Fitting a nanobody to a Deinococcus CobW domain

How can a few loops grip a surface that is oily in some places and charged in others? This site, on a CobW C-terminal domain-containing protein from Deinococcus, combines a helix bearing tryptophans and a glutamate, an exposed strand edge and a small-residue loop. A binder has to cover the nonpolar patches while giving partners to the polar groups it buries.

Target sequence: MISVSRTSALSTPNRRKSFTLEADQCLSLWGWQALTERIVTRPGHVLRVKGHLSLDAHPERLLVQAVRDVMTIEPTGQPRDNTCQLVVIGRDLNPSEEREFFARALTFQPSNPLARTGVAAER

Starting nanobody: QVQLAESGGGLVQPGGSLRLSCSASGGTSFVIYEGWYRQAPGKQRELVASILGFSSRLTNYADSVKGRFTISRDNVEKRVYLEMNNLKPEDTAVYYCNAKKYDDDYWGQGTQVTVSS

Computed backbone of the complex, before any changes:
């Protein structure tokens, strides 16, 4: 039996879900940009992010935190372990879609050496 | 489209200090990298300092300015600063604010810094 509910049109979405994005590799600066864009452009859906990243451009394990549209990334003082683990708390998010996005972001690579190291390649 | 504007340049004596400011307008997404470059007459443009977006501590400096210059970001005002202390004649150059978004580079018009006795 198929039941049709009215909750989708007028209900206030109150359900929060928690899920984890994980990888056994570094994220590039382009991957970091793609991830930040996805988080900060959806403040009604991505409510909180916390965890650690390894960036190929930096030798330390990095702490990531986001609450609504305020995001930070800072070094922990510990060596990079070439892993990423981010806990996401959000509203009306599909964890499979978010994991697919993260998998794509892990493949992004900058074509400009300056974006990779932060040091200008002078001509 | 991101538009950058620098301010704070000028003439200063050796040993003096200046604070450059860069404001960004336009665009609909965040940049991942911001920095200051400089170009002296007859020389190539060179990186002075850079900072990763969303960070206060992921910074990089040219060796010639380490310990004298500090890059910082004010996330409320959407500004990037370069505090320049103990200025030397060889710091004389046009200073440019730079921002990067993927492969795109954005540059300001430049602000002149002249260090002369």
């Amino acid at each position: 039996m198929i039941s049709v509910s009215r909750t989708s049109a007028l209900s206030t979405p109150n359900r929060r879900k928690s899920f984890t994005l994980e990888a056994d590799q570094c994220l590039s600066l382009w991957g970091w940009q793609a991830l930040t864009e996805r988080i900060v452009t959806r403040p009604g859906h991505v409510l909180r992010v916390k965890g650690h990243l390894s960036l190929d451009a930096h030798p330390e394990r990095l702490l990531v935190q986001a609450v609504r549209d305020v995001m930070t990334i800072e070094p922990t003082g510990q060596p990079r372990d070439n892993t990423c683990q981010l806990v996401v708390i959000g509203r009306d998010l599909n964890p499979s879609e978010e994991r697919e996005f993260f998998a794509r972001a892990l493949t992004f690579q900058p074509s400009n050496p300056l974006a990779r190291t932060g040091v200008a390649a002078e001509r | 489209q991101v538009q950058l504007a620098e301010s704070g340049g000028g003439l200063v004596q050796p040993g003096g200090s200046l604070r450059l400011s860069c404001s960004a307008s336009g665009g609909t997404s965040f940049v991942i990298y911001e920095g200051w470059y400089r170009q002296a007459p007859g020389k190539q443009r060179e990186l002075v300092a850079s900072i990763l977006g969303f960070s206060s501590r992921l910074t990089n400096y040219a060796d010639s300015v380490k310990g004298r210059f500090t890059i910082s970001r004010d996330n409320v005002e959407k500004r990037v600063y370069l505090e320049m202390n103990n200025l030397k004649p060889e710091d004389t150059a046009v200073y440019y604010c730079n921002a990067k978004k993927y492969d795109d580079d954005y540059w300001g018009q430049g602000t002149q810094v002249t260090v002369s006795s």

Numbering is sequential along each chain, without an antibody numbering scheme. All structures and changes in binding described here are predictions, and none has been measured.

At the start, the nanobody's CDR1 and CDR3 loops lie against the target helix around W30, Q33 and E37, while CDR2 follows the target strand from M71 toward P75. Each round applies mutations to the baseline, the best design so far. Mutations are always in the binder, and those made together share one outcome.

1. I32→V/Y33→R/S55→F is predicted to be very harmful. No reliable complex emerges, so only the old contacts offer clues. In CDR1, I32 rests against target L29 and Q33, and Y33 hydrogen-bonds to the backbone of target G118. In CDR2, S55 hydrogen-bonds to target I73 and E74, which a phenylalanine side chain cannot do. The starting design remains the baseline.

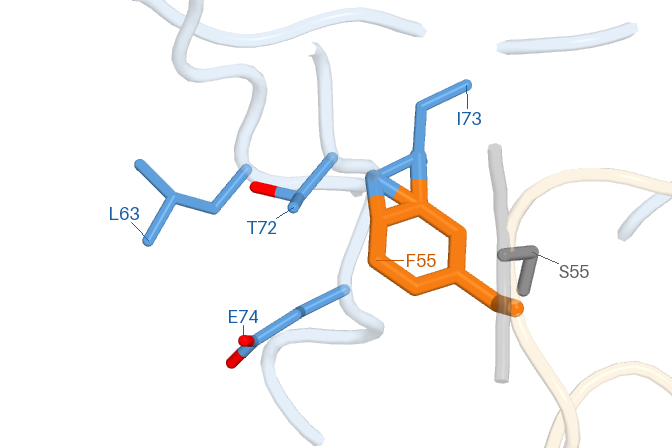
S55→F near target T72, I73 and E74, with the old side chain gray, the new one orange and target residues blue. Dashes in these pictures mark polar contacts in a single prediction; a bond that most other predictions lack is treated as absent in the text.

2. I32→L/F54→Y/K101→R is predicted to be harmless, but no improvement. L32 adds contact with target W30, and R101 in CDR3 forms a salt bridge with target E37. However, Y54 in CDR2 loses contact with target T72, and binder D103 leaves target W30 as the nanobody resettles. Gains and losses may cancel, and the baseline stands.

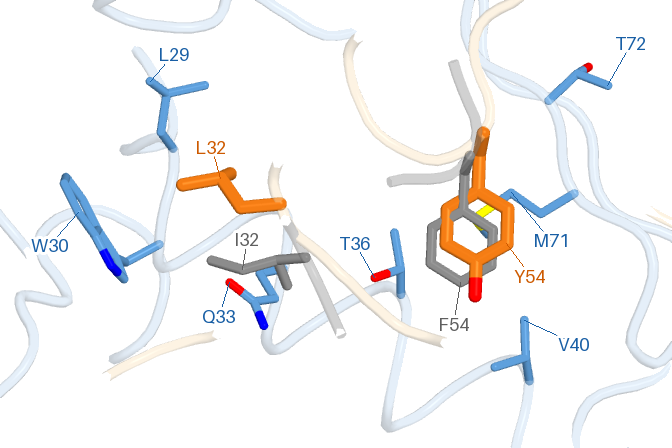
F54→Y and I32→L with target L29, W30, Q33, T36, M71 and T72.

3. S55→K/S56→K is far inferior by the score and yields no dependable model. Both serines hydrogen-bond to target E74. Lysine might seem a natural partner for glutamate, but long, flexible chains probably cannot reproduce the close fit of these small hydroxyls. The serines stay.

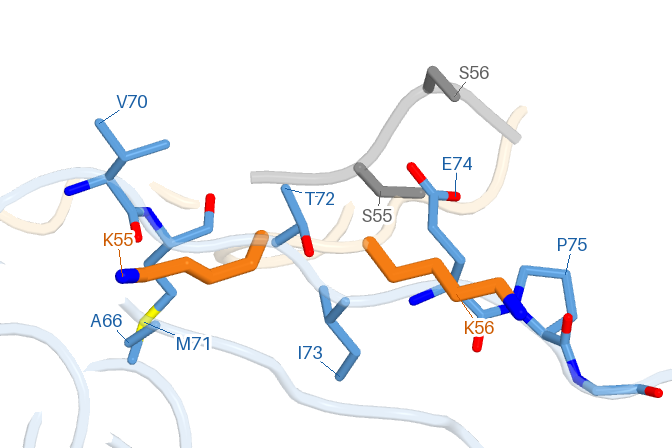
S56→K and S55→K, overlaid on the earlier pose, beside target I73, E74 and P75.

4. F30→L/K100→Q is expected to give a stronger binder. In CDR1, L30 keeps the backbone hydrogen bond to target Q33 and the contact with V40, and also reaches E37 as the nanobody shifts. CDR3 position 100 has no persistent contact before or after. A better fit from leucine or the removal of a charge could be responsible. This becomes the baseline.

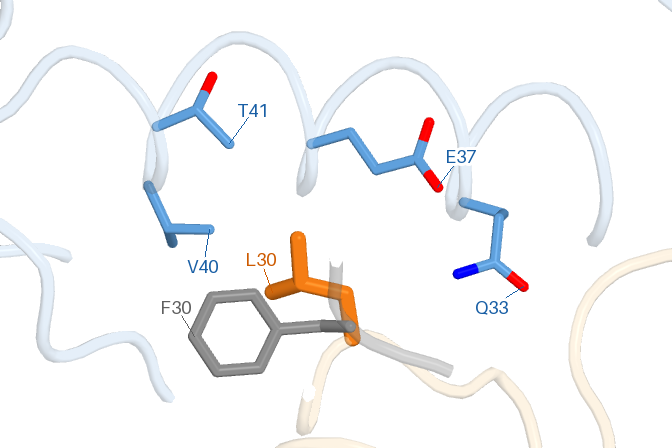
F30→L beside target Q33, E37 and V40.

5. I32→Q/R57→P/L58→I/Y102→P is expected to bind much more weakly, and the nanobody cannot be placed with confidence. In the baseline, R57 in CDR2 bonds to target E74 through both backbone and side chain, and Y102 in CDR3 lies over target W30, Q33 and E37. Proline lacks a backbone NH and replaces neither the charge nor the aromatic ring, a plausible cause of trouble. All four mutations are dropped.

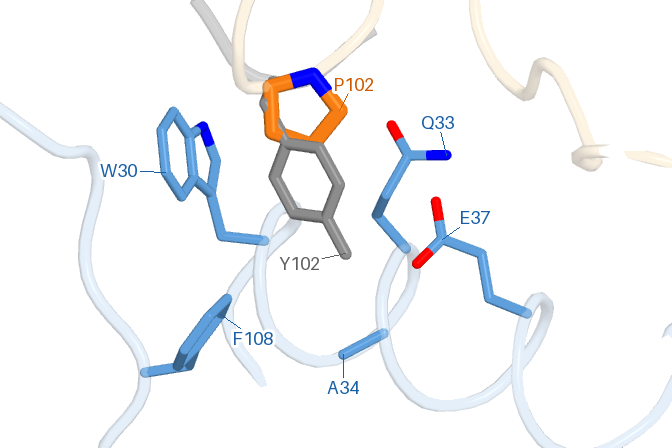
Y102→P, overlaid on the earlier pose, with target W30, Q33, A34 and E37.

6. G53→P/S56→P/K101→R is strongly inferior by the score, with no trustworthy complex to inspect. G53 only grazes the target, but S56 hydrogen-bonds to target E74 through its backbone and hydroxyl. The prolines could remove those bonds and distort CDR2. R101 is a less likely culprit, since it was tolerated in round 2. The baseline is unchanged.

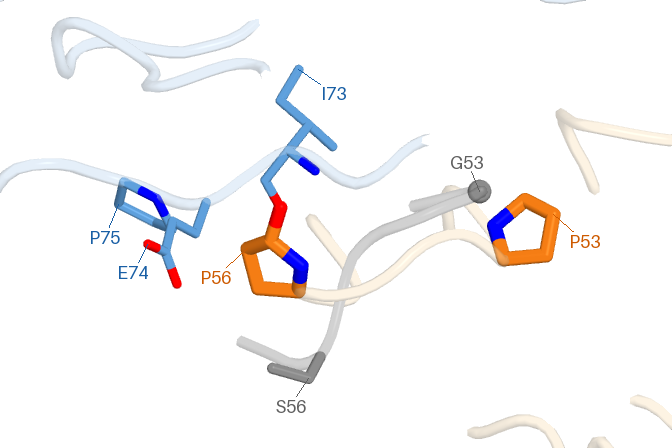
S56→P and G53→P near target I73, E74 and P75.

7. I32→V/F54→L is predicted to be harmful. V32 touches more of the target helix than isoleucine did. In contrast, L54 retains only target M71, losing T36, T72 and the backbone hydrogen bond to I73. This suggests that the phenyl ring, spanning helix and strand, helps hold CDR2 in register. Neither mutation is kept.

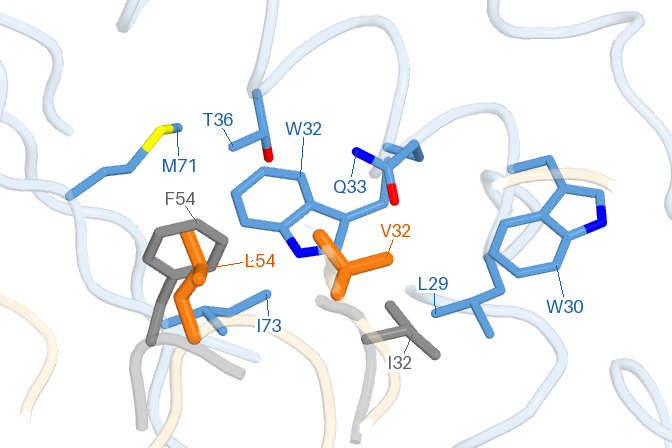
I32→V and F54→L among target L29, W32, Q33, T36, M71 and I73.

8. L52→T/L58→I/D103→F is expected to be a far weaker binder, and its placement is unresolved. In the baseline, L52 in CDR2 brushes target L29, L55 and I73, L58 sits against target L62 and P75, and D103 meets target W30 and hydrogen-bonds to S111. Phenylalanine gives up that side-chain bonding ability, while the CDR2 changes alter nonpolar shapes. The cause cannot be separated, and the variant is discarded.

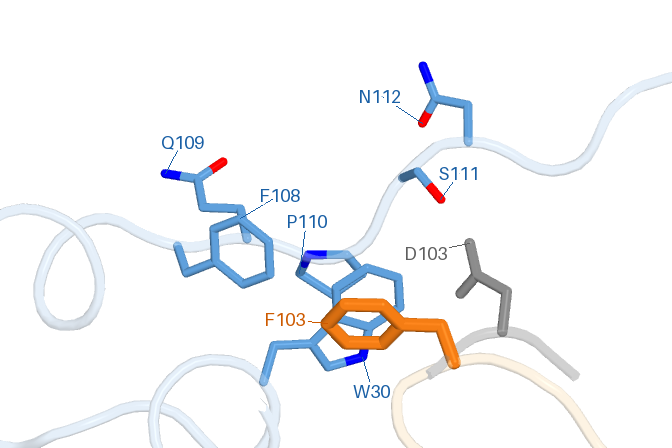
D103→F, overlaid on the earlier pose, near target W30, F108 and S111.

9. I32→L/G53→R/D105→N is superior by the score. L32 keeps target L29 and Q33, and R53, like the glycine, has only glancing contact. In CDR3, N105 now rests against target A120. Binder framework residue Y37 also meets A120 and hydrogen-bonds to its backbone, while binder Y33 settles against target G118. A neutral amide may approach this loop more easily than a carboxylate. All three mutations enter the baseline.

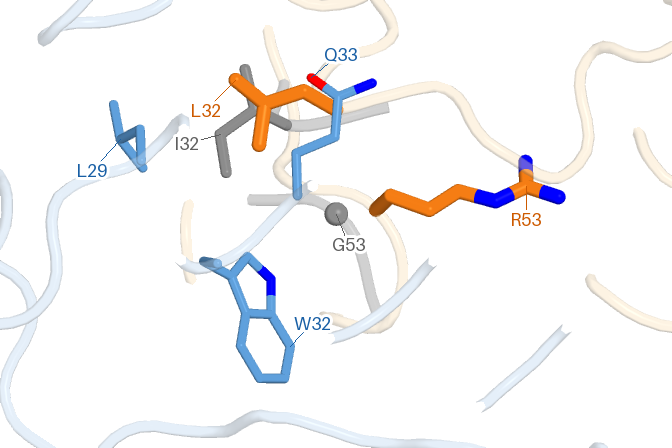
I32→L and G53→R with target L29, W32 and Q33.

10. V31→I/Y33→I/L52→M/K101→R is predicted to be helpful. M52 extends from target W32 to L55 as well, perhaps because its flexible chain follows the nonpolar surface better. R101 preserves the salt bridge to target E37, and binder L32 gains target W32. Yet I31 makes no lasting contact, and I33 gives up the tyrosine's hydrogen bond to target H58 and most of its packing. The contacts only partly explain the gain, and the whole set is carried forward.

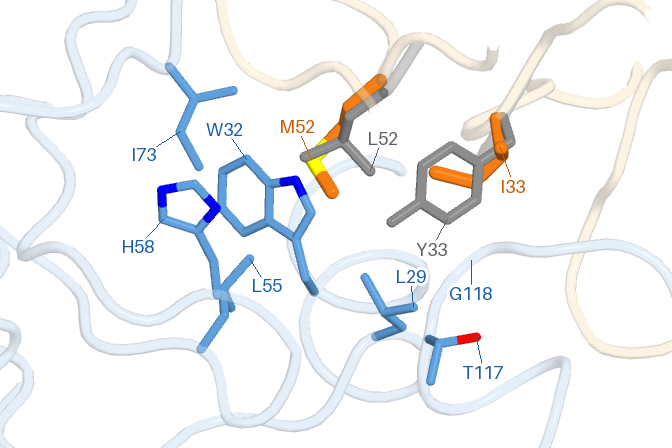
L52→M and Y33→I near target L29, W32, L55, H58 and G118.

11. R53→S/D103→A is expected to bind more weakly. Position 53 skims target I73 with either residue. A103 loses the aspartate's contact with target W30, and binder L32 parts from target W32. Reduced cover of the tryptophans may outweigh small gains elsewhere. The baseline holds.

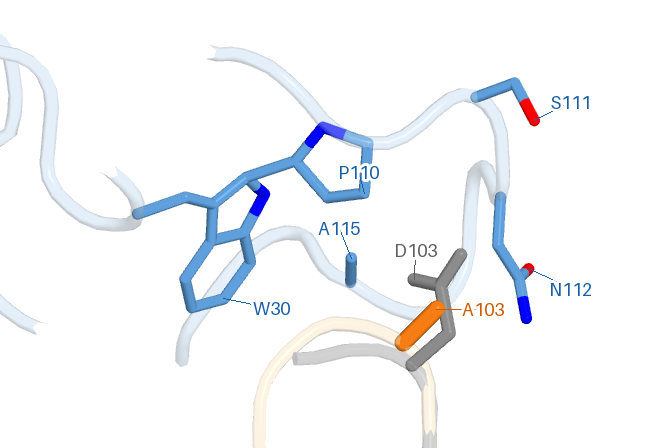
D103→A with target W30, S111 and A115.

12. L32→F/L58→V/R101→D is predicted to be severely harmful, leaving no credible bound arrangement. D101 puts a negative charge where arginine paired with target E37, so repulsion is likely. Valine also shortens the side chain lying among target H58, L62, I73 and P75, and F32 adds bulk beside the helix. None is adopted.

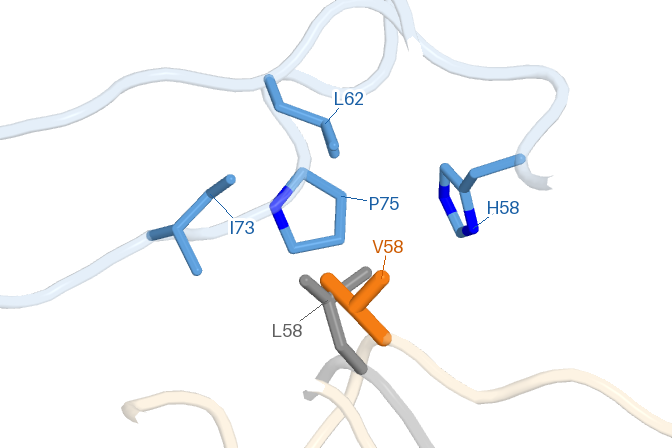
L58→V among target H58, L62, I73 and P75.

13. R53→F/N105→S is much inferior by the score. F53 remains marginal to the interface, while S105 loses target A120. The nanobody moves, costing binder L30 its backbone hydrogen bond to target Q33 and F54 its contact with target T72. Residues with little direct contact may still set the position of the others. R53 and N105 stay.

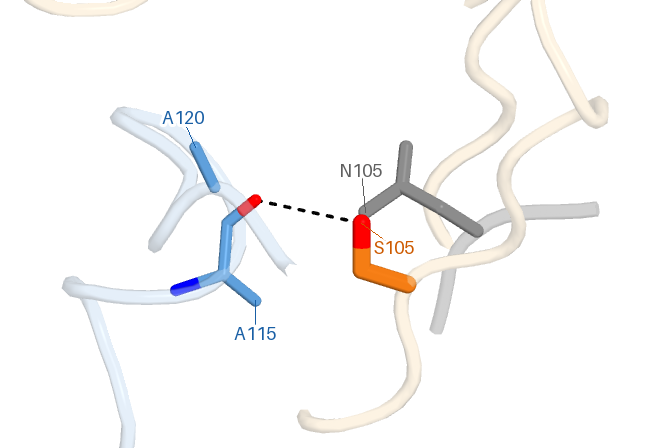
N105→S near target A115 and A120.

14. L32→W/L58→W is expected to be a much weaker binder. W32 of the binder hydrogen-bonds to target Q33, and W58 adds target L29 and L55 to the leucine's partners. Meanwhile, binder D103 leaves target W30, and Y102 loses its hydrogen bond to target A34. The large rings may crowd the site, though the contacts alone do not account for so large a drop. Both leucines are retained.

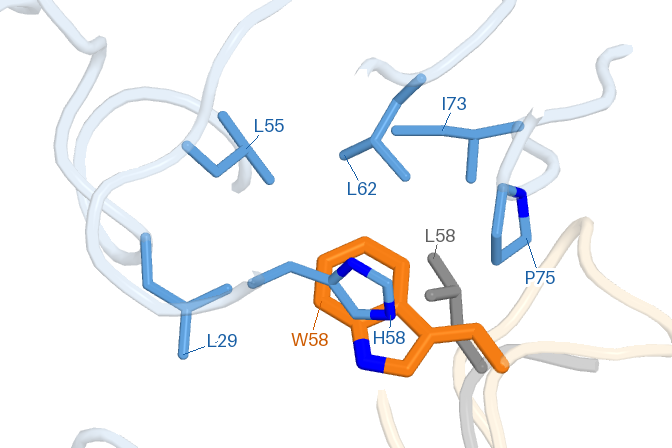
L58→W with target L29, L55, H58, L62, I73 and P75.

15. L30→R/L32→V/L58→I is predicted to be very harmful. R30 forms a salt bridge with target E37, but the nanobody shifts and R101 loses its own, so the arginines may compete for one carboxylate. V32 trades target W32 for L29, and I58 keeps the leucine's neighbours. The baseline carries on.

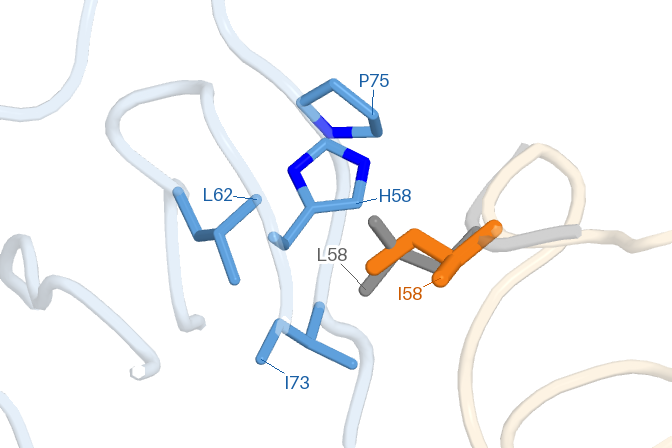
L58→I beside target H58, L62, I73 and P75.

16. S55→N/Q100→L/D103→L is inferior by the score. The nanobody docks differently, with the new CDR3 leucines against a patch that includes target A34 and F108. N55 still bonds to the backbone of target I73 but loses E74. The added nonpolar surface may draw the binder into a less favorable arrangement, and the variant is set aside.

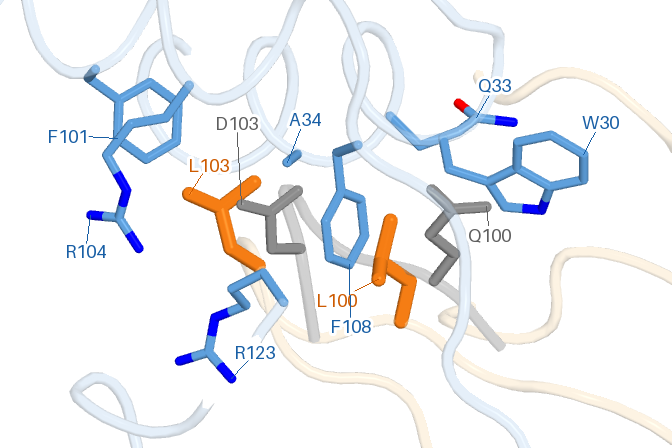
D103→L and Q100→L, with the old binder overlaid on the new pose, near target W30, Q33, A34 and F108.

17. L32→H/F54→W/Q100→V is expected to weaken binding greatly, and no convincing complex forms in the model. Histidine brings polarity to the spot where leucine meets target W32. Tryptophan may be too large for the space F54 fills by target T36, M71 and T72. The effect of V100, at a lightly engaged position, is unclear. The baseline is kept.

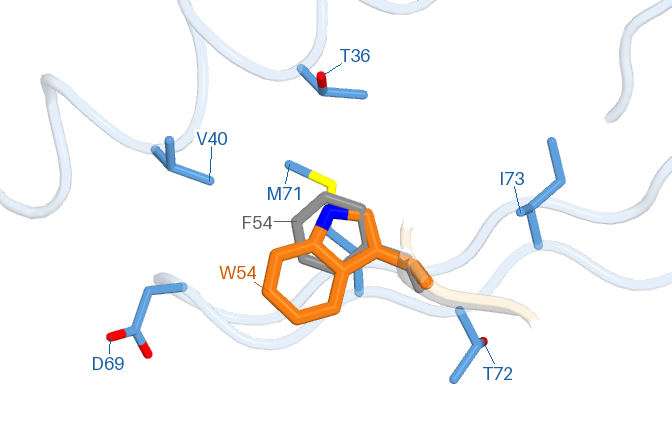
F54→W near target T36, M71, T72 and I73.

18. L30→M/M52→N is far inferior by the score, without a reliable structure. Methionine is a modest change from the L30 that lies against target E37. Asparagine, however, places a short polar group where M52 meets target W32 and L55, making it the likelier cause. Neither mutation is taken up.

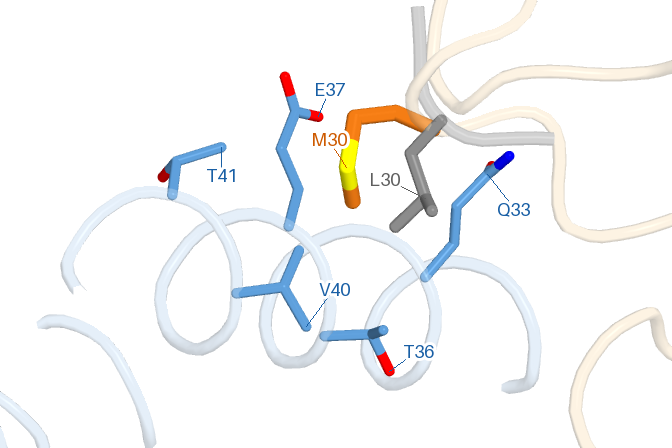
L30→M beside target Q33, T36, E37 and V40.

The best design is the one from round 10, which combines F30→L/V31→I/I32→L/Y33→I/L52→M/G53→R/K100→Q/K101→R/D105→N. Its interface is modelled with confidence, and it is predicted to bind far better than the starting nanobody.

Final nanobody: QVQLAESGGGLVQPGGSLRLSCSASGGTSLILIEGWYRQAPGKQRELVASIMRFSSRLTNYADSVKGRFTISRDNVEKRVYLEMNNLKPEDTAVYYCNAQRYDDNYWGQGTQVTVSS

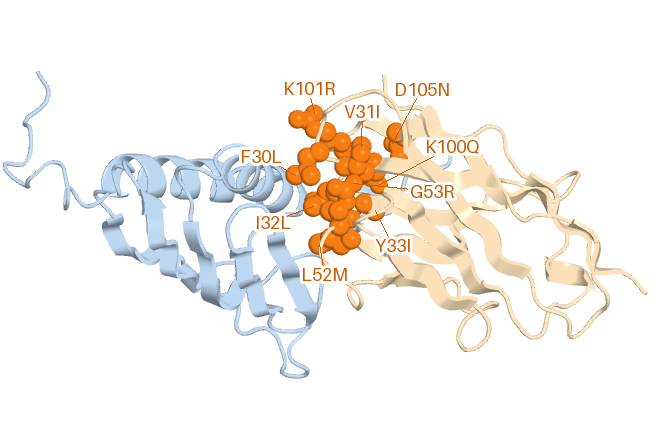
The final complex, with the target pale blue, the binder pale orange and side chains that differ from the start as orange spheres.

What does this target want? Since the mutations came in groups, preferences at single positions are inferences. Along the target strand, the predictions favor keeping binder residues 54 to 58 intact. F54 spans helix and strand and pairs its backbone with target I73. The small hydroxyls of S55 and S56 and the charge of R57 engage target E74, and L58 fits against target L62 and P75.

At the target helix, they favor medium-sized nonpolar side chains: leucine at binder positions 30 and 32, and methionine at 52. They also favor a positive residue at 101 facing target E37, with Y102 and D103 covering target W30. At the target loop, neutral N105 joins framework Y37 and W107 around target A120, while framework L47 meets target V119.

The predictions argue against prolines in the contact loops, replacing the CDR2 serines, large rings at binder positions 32 and 58, a short polar residue at 52, a negative charge at 101 and a second arginine competing for target E37. Above all, they favor preserving the fit across helix, strand and loop together over adding contacts at any one spot.